Target, a YlxR domain-containing protein from Actinomycetes: MRITVVEGVCAPDPRGSLPGRGAYLHPEPACLDLAVRRRAFPRAFRLQGTLDTQALREWVEARADSAAAS

Starting design, a 90-residue minibinder: PSFVDKILDKIDKKYGKKGNIETVLPLNPDKYIDSLVEDVAKYKRPNRLIVVIAEDEESGKRLAEKLVKKLPVKVIVISEKKKSVYVFKN

This is the structural model for those sequences.
């Protein structure tokens, strides 16, 4: 999954069409947890400070819930 | 600054104005390396420089080898454990 940043907020880019730098990771909660713990997004985007990953986490978790539903 | 941060700064200085730096984060790569390769290949973005930040050198190299087989890209693998940098291109 491609991820972009807008004004300090990490956002999912499922179509891969958003401008700017991208980061790629597998869209699983465990992978997102490791990325946040390792500060991978500030590194990838070359930004200082902590980035807001809440919307990205909600997207990843909704995907996992939908896969488990039925 | 860490070794990875020093290398990323050099990459950003050299390539950041010219192109589309895209970073791949192979977290739990033994399970997800092929899905990551497919995700990068799925998005047809021109003139990409791919940067792989790898804890495990061999998994990072394997990812880079698969990427250059599928795409006309340069891939730079940064290994934190080995404090080394590998360049892959087709």
């Amino acid at each position: 999954m491609r991820i972009t940043v807008v004004e300090g907020v990490c956002a999912p880019d499922p179509r891969g069409s958003l401008p700017g730098r991208g980061a790629y990771l597998h869209p699983e909660p465990a992978c997102l947890d490791l990325a946040v713990r390792r500060r991978a997004f500030p590194r990838a985007f070359r930004l200082q400070g902590t980035l807001d990953t809440q919307a990205l986490r909600e997207w990843v978790e909704a995907r996992a819930d939908s896969a488990a539903a039925s | 600054p860490s070794f990875v941060d020093k290398i990323l700064d050099k990459i950003d200085k050299k390539y950041g104005k010219k192109g589309n730096i895209e970073t791949v984060l192979p977290l739990n790569p033994d399970k997800y390396i092929d899905s990551l390769v497919e995700d990068v290949a799925k998005y047809k973005r021109p003139n990409r420089l791919i940067v792989v930040i790898a804890e495990d050198e061999e998994s990072g190299k394997r990812l880079a080898e698969k990427l250059v087989k599928k795409l006309p890209v340069k891939v730079i693998v940064i290994s934190e454990k080995k404090k080394s940098v590998y360049v892959f291109k087709n």

The site centred on the target strand running from G22 to L25, with hydrophobic helix residues beside it and R2, R21, R38, R43 and R46 around the edges. The binder paired its first strand with this one and set two helices alongside. All structures and effects on binding were computed, not measured. Each trial modified the template, the best design up to that point.

Trial 1 made the mutation S2→W near the binder's N-terminus, where the serine hydrogen-bonded to target R43. Predicted binding was unchanged. The tryptophan only grazed R43, so that peripheral hydrogen bond seemed dispensable.

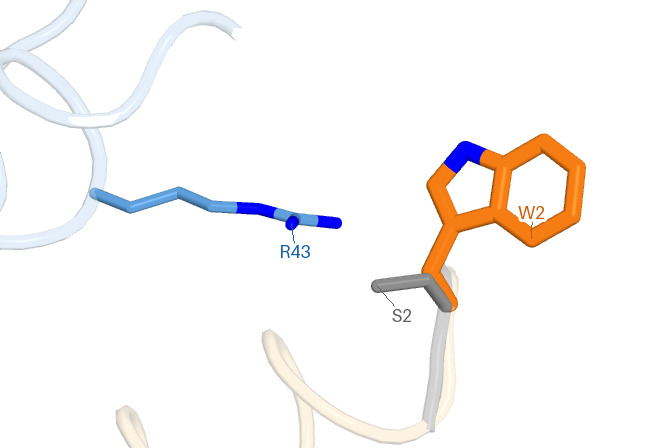
S2→W beside target R43, with the old side chain gray, the new one orange and target residues blue. Dashes in these pictures mark polar contacts in a single prediction; only those that persist from model to model count as bonds in the text.

Trial 2 combined L8→V, R45→W and E55→R. In the first helix, L8 lay against target R43 and R46. Among the loop residues, R45 hydrogen-bonded to the backbone of target G16 and L18 while crowding target R2, and E55 formed a salt bridge with target R38. The variant ranked about level. V8 kept only R46, W45 brushed target Y24, and R55 faced the like-charged R38. Relieving one repulsion may have offset creating another.

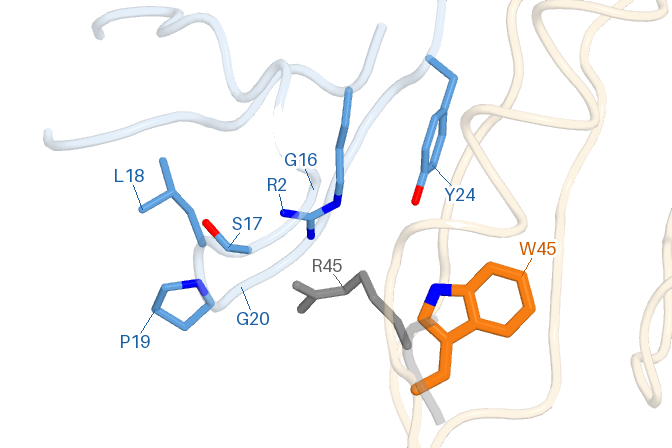
R45→W with target R2, the G16–G20 loop and Y24.

Trial 3 tested E22→I in the binder's first strand. The glutamate made a salt bridge with target R2 and hydrogen bonds to target Y24 and the G22 backbone. The modelled interface deteriorated. Isoleucine retained only nonpolar contact with Y24, and binder L25 lost its backbone bond to that residue, suggesting that the polar links helped seat the strand.

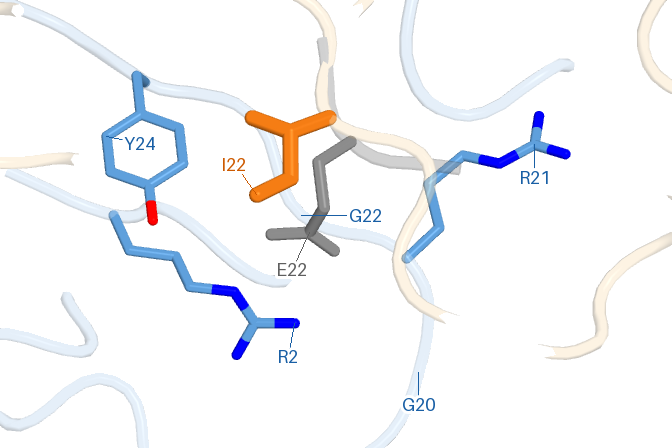
E22→I with target R2, G20–G22 and Y24.

Trial 4 paired E22→Q, at the same R2 salt bridge, with L36→N in the second helix, where leucine rested on target L25 and H26. Predicted binding held steady. Q22 hydrogen-bonded to R2 and the backbone of target G20 and G22, while N36 hardly reached H26. A neutral amide could apparently stand in for the carboxylate, though the two mutations may have masked each other.

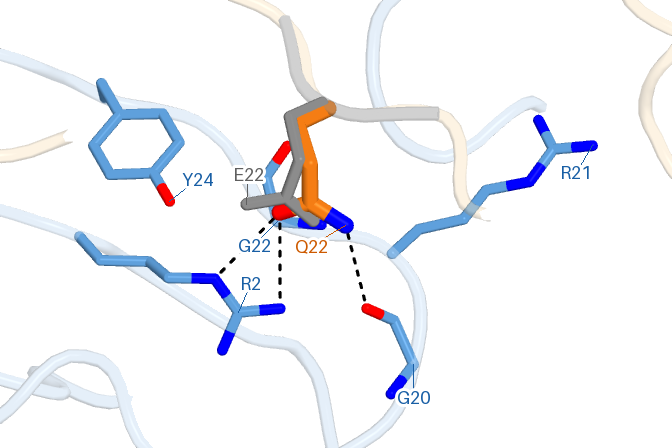
E22→Q with target R2, G20–G22 and Y24.

Trial 5 introduced D12→A and V40→Q. D12, in the first helix, was salt-bridged to target R21, and V40, in the second, sat against target Y24. The design ranked far lower. It could not be placed reliably on the target, so there were no new contacts to read. Losing the charge pair or putting a longer, polar side chain against the ring could each have been responsible.

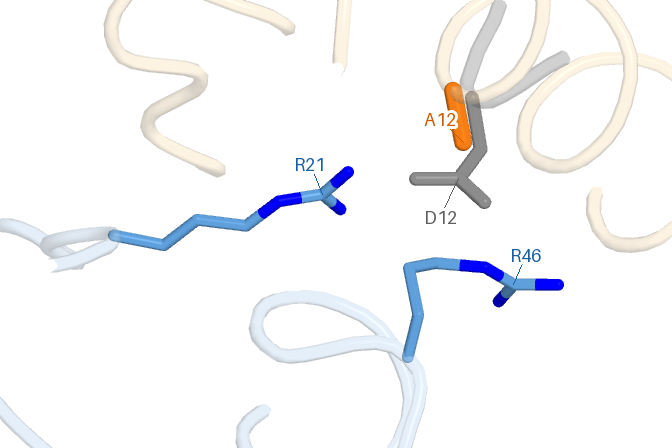
D12→A near target R21 and R46, with the variant laid onto the earlier design's pose.

Trial 6 made E22→K and E55→D, altering the partners of target R2 and R38, respectively. Predicted binding was reduced. D55 preserved its salt bridge, but K22 lost the glutamate's bonds and lay near target R21, while binder V24 came away from target Y24. A positive charge among arginines was the likelier culprit.

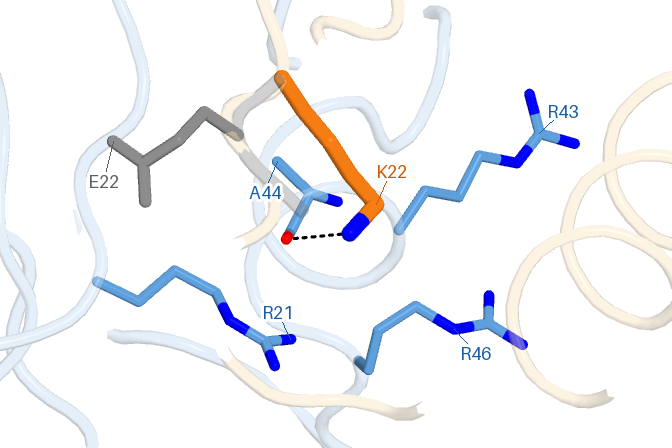
E22→K with target R21, R43, A44 and R46, with the old binder laid onto the new pose.

Trial 7 brought together D5→W, E22→R and Y43→T. D5, in the first helix, paired with target R43, E22 paired with target R2, and the loop residue Y43 covered target R2, P14–G16 and Y24. The set was predicted to destabilize the complex. W5 lay across target P42, R43 and R46, T43 hydrogen-bonded to Y24, and R22 made only glancing contacts. Binder D9 also lost its salt bridge to R46. The result echoed the lysine at 22, though blame could not be assigned to one mutation.

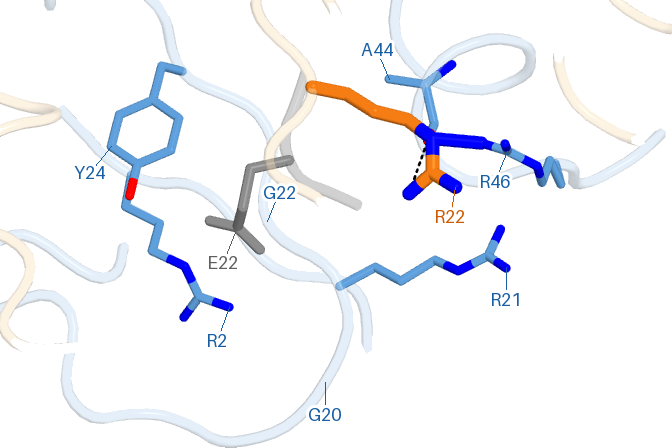
E22→R with target R2, G20–G22, Y24, A44 and R46.

Trial 8 combined T23→I, K44→P and S79→N. T23 made backbone hydrogen bonds with target G22 and Y24 and touched target A44, whereas K44, in a loop, and S79, in the third strand, had no lasting target contact. The modelled interface improved, and all three mutations entered the template. I23 kept the strand pairing and reached target A23 as well as A44. Isoleucine suits both a strand and a surface of alanines, making it a plausible contributor, but proline could also have helped by stiffening its loop.

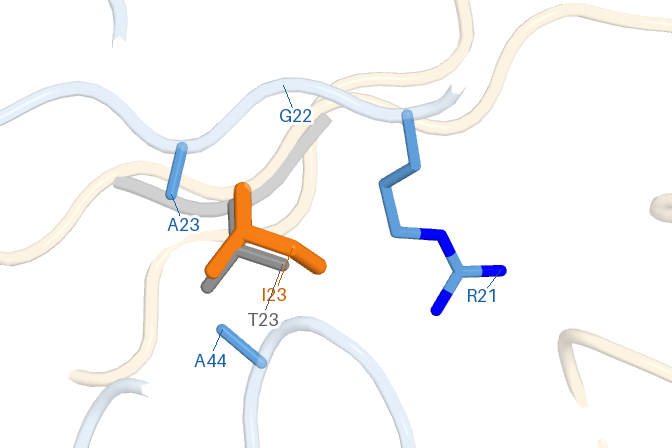
T23→I with target R21, G22, A23 and A44.

Trial 9 tried E80→D. This loop glutamate had paired with target R43 in the starting design but no longer made a steady contact. The ranking was essentially the same. Aspartate stayed clear of the target too, conserving the charge.

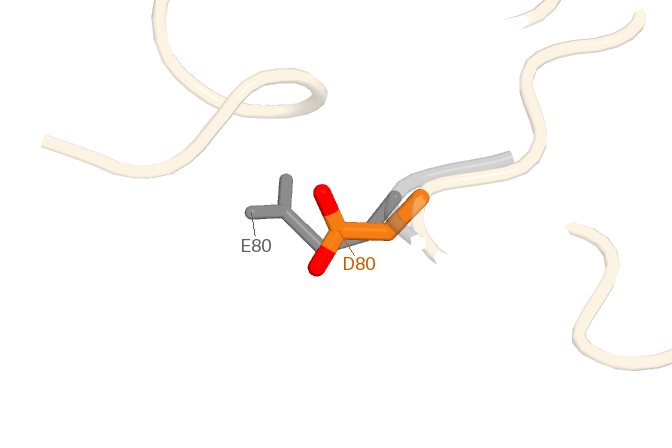
E80→D, with no target residue close enough to be drawn.

Trial 10 made V24→S, Y32→H and Y43→E. The strand residue V24 lay against target Y24, while in the loops Y32 touched target H26 and C31, and Y43 touched target R15 and G16. Together they were predicted to diminish binding. S24 scarcely met the tyrosine ring, H32 hydrogen-bonded to H26 but left C31, and E43 lay along target G16 and S17. The new polar contacts probably did not repay the lost hydrophobic cover.

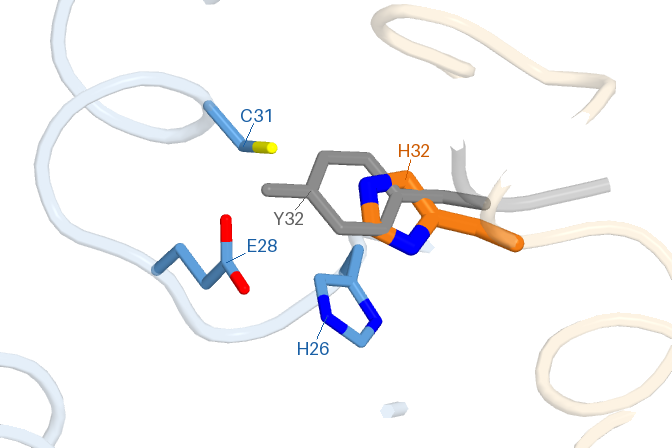
Y32→H with target H26, E28 and C31.

Trial 11 tested I21→M in the first strand, where isoleucine leaned on target R21. The design ranked lower. Methionine lay against target R46 instead, binder D5 lost a salt bridge to R46, and binder I23 and L25 lost contact with target A23 and F41, respectively. The branched isoleucine may have held this strand in place better than a long, flexible side chain could.

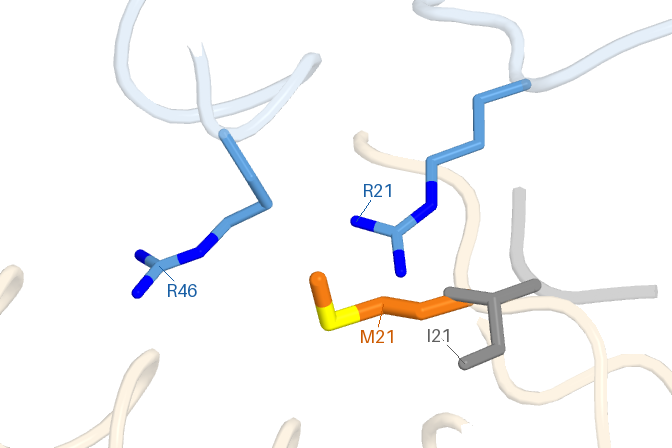
I21→M with target R21 and R46.

Trial 12 revisited E22→Q and E80→D together, the first at the salt bridge with target R2 and the second away from the target. Predicted binding was improved, and both were carried forward. Q22 again hydrogen-bonded to R2 and the backbone of target G20 and G22. Since E80→D alone had been neutral on this template, glutamine was the likelier source, perhaps because its amide can donate hydrogen bonds to backbone carbonyls, as a carboxylate cannot.

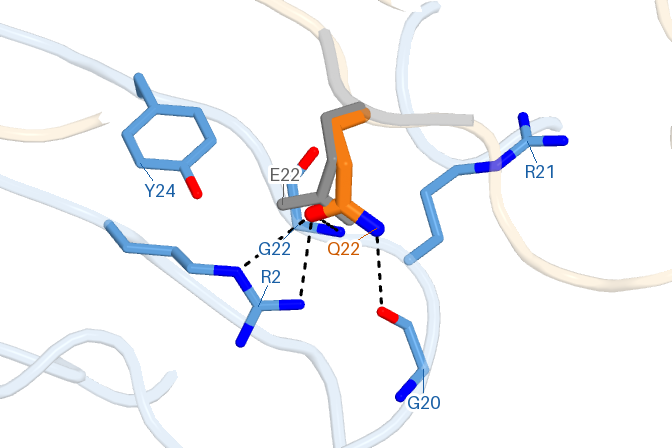
E22→Q with target R2, G20–G22 and Y24.

Trial 13 changed the binder's first residue, P1→Q, which had no persistent target contact. The mutation was predicted to stabilize the complex and was kept. Glutamine made no lasting contact either, so the interface offered no explanation.

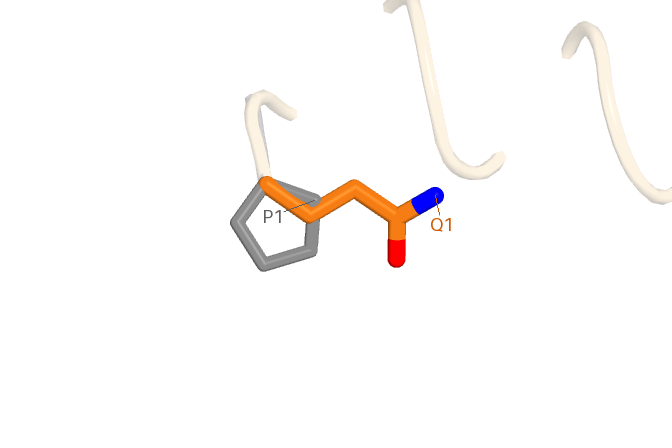
P1→Q, with no target residue near enough to be shown.

Trial 14 combined G19→V, Q22→E and P26→L. G19, just before the first strand, and P26, at its far end, had no steady target contacts, while Q22 hydrogen-bonded to target R2, G20 and G22. The variant ranked higher and became the template. E22 recovered its salt bridge with R2, and binder D39 and R45 gained contacts around target M1, R2 and S17. V19 and L26 stayed off the target, but replacing glycine and proline may have favored a regular strand. With glutamine ahead in trial 12, the gain could not simply be credited to glutamate.

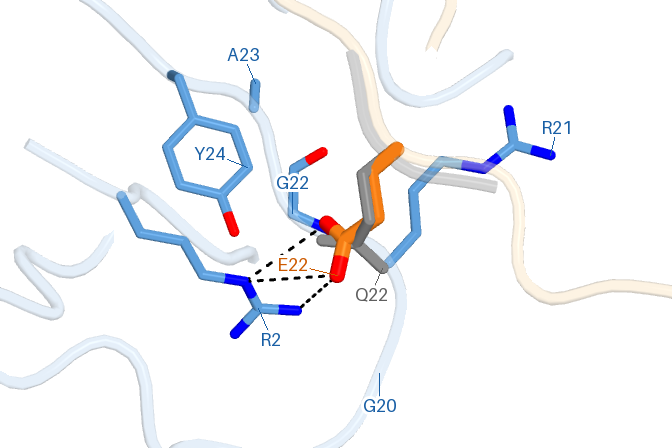
Q22→E with target R2 and G20–Y24.

Trial 15 made I21→E, replacing the isoleucine that rested on target R21. Predicted binding was sharply reduced. E21 formed a salt bridge with target R46, but binder D5 and D9 both lost theirs to it. Like methionine, glutamate left R21 for R46, apparently disturbing an arginine that the first helix already served well.

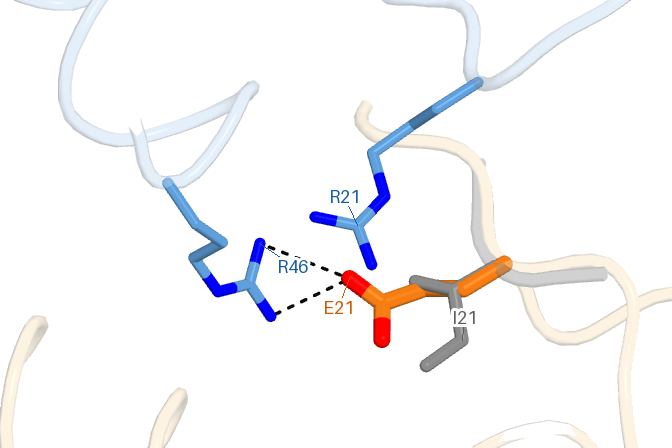
I21→E with target R21 and R46.

Trial 16 introduced L27→S, S35→H and D39→N. The loop residue L27 nestled against target L34 and A35. In the second helix, S35 hydrogen-bonded to target H26, and D39 bonded to the backbone of target M1 and touched target Y24. The modelled interface deteriorated markedly. S27 retained only L34, H35 touched H26 without the hydrogen bond, and N39 only skimmed M1 and Y24. Hydrophobic and polar contacts were lost together, so their shares could not be separated.

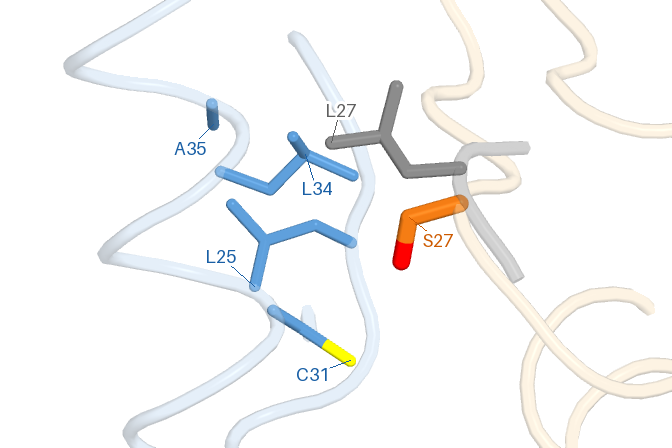
L27→S with target L25, C31, L34 and A35.

The best design came from trial 14 and carried P1→Q, G19→V, T23→I, P26→L, K44→P, S79→N and E80→D. It ranked far above the start, with a confidently predicted interface.

Final design: QSFVDKILDKIDKKYGKKVNIEIVLLLNPDKYIDSLVEDVAKYPRPNRLIVVIAEDEESGKRLAEKLVKKLPVKVIVINDKKKSVYVFKN

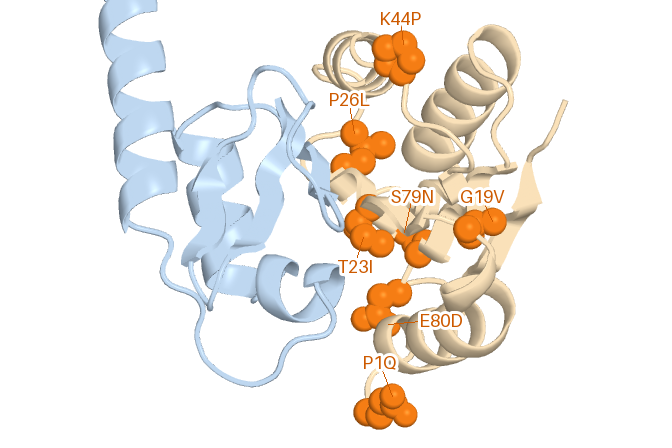
The final complex, with the target pale blue, the binder pale orange and side chains that differ from the start as orange spheres.

For this target, the predictions favored a binder strand paired through positions 23 and 25 with target G22 and Y24, bearing isoleucine at 21 against target R21 and hydrophobic side chains at 23 to 25. Position 22 did best with glutamate or glutamine, able to bond to target R2 and the nearby backbone. Around the strand, the best model had binder V24, L36 and V40 covering target Y24, binder L27 on target L34 and A35, and binder D5, D9 and D12 engaging target R21, R43 and R46. Several of these were changed only in groups, leaving their individual worth uncertain, while binder positions 2, 55 and 80 appeared tolerant.

The predictions disfavored isoleucine or a positive charge at binder position 22, long side chains at 21 that strayed toward target R46, and combinations that made binder 24, 27 or 40 polar. Even on this arginine-rich surface, another acidic residue was no advantage when its salt bridge came at the expense of existing ones.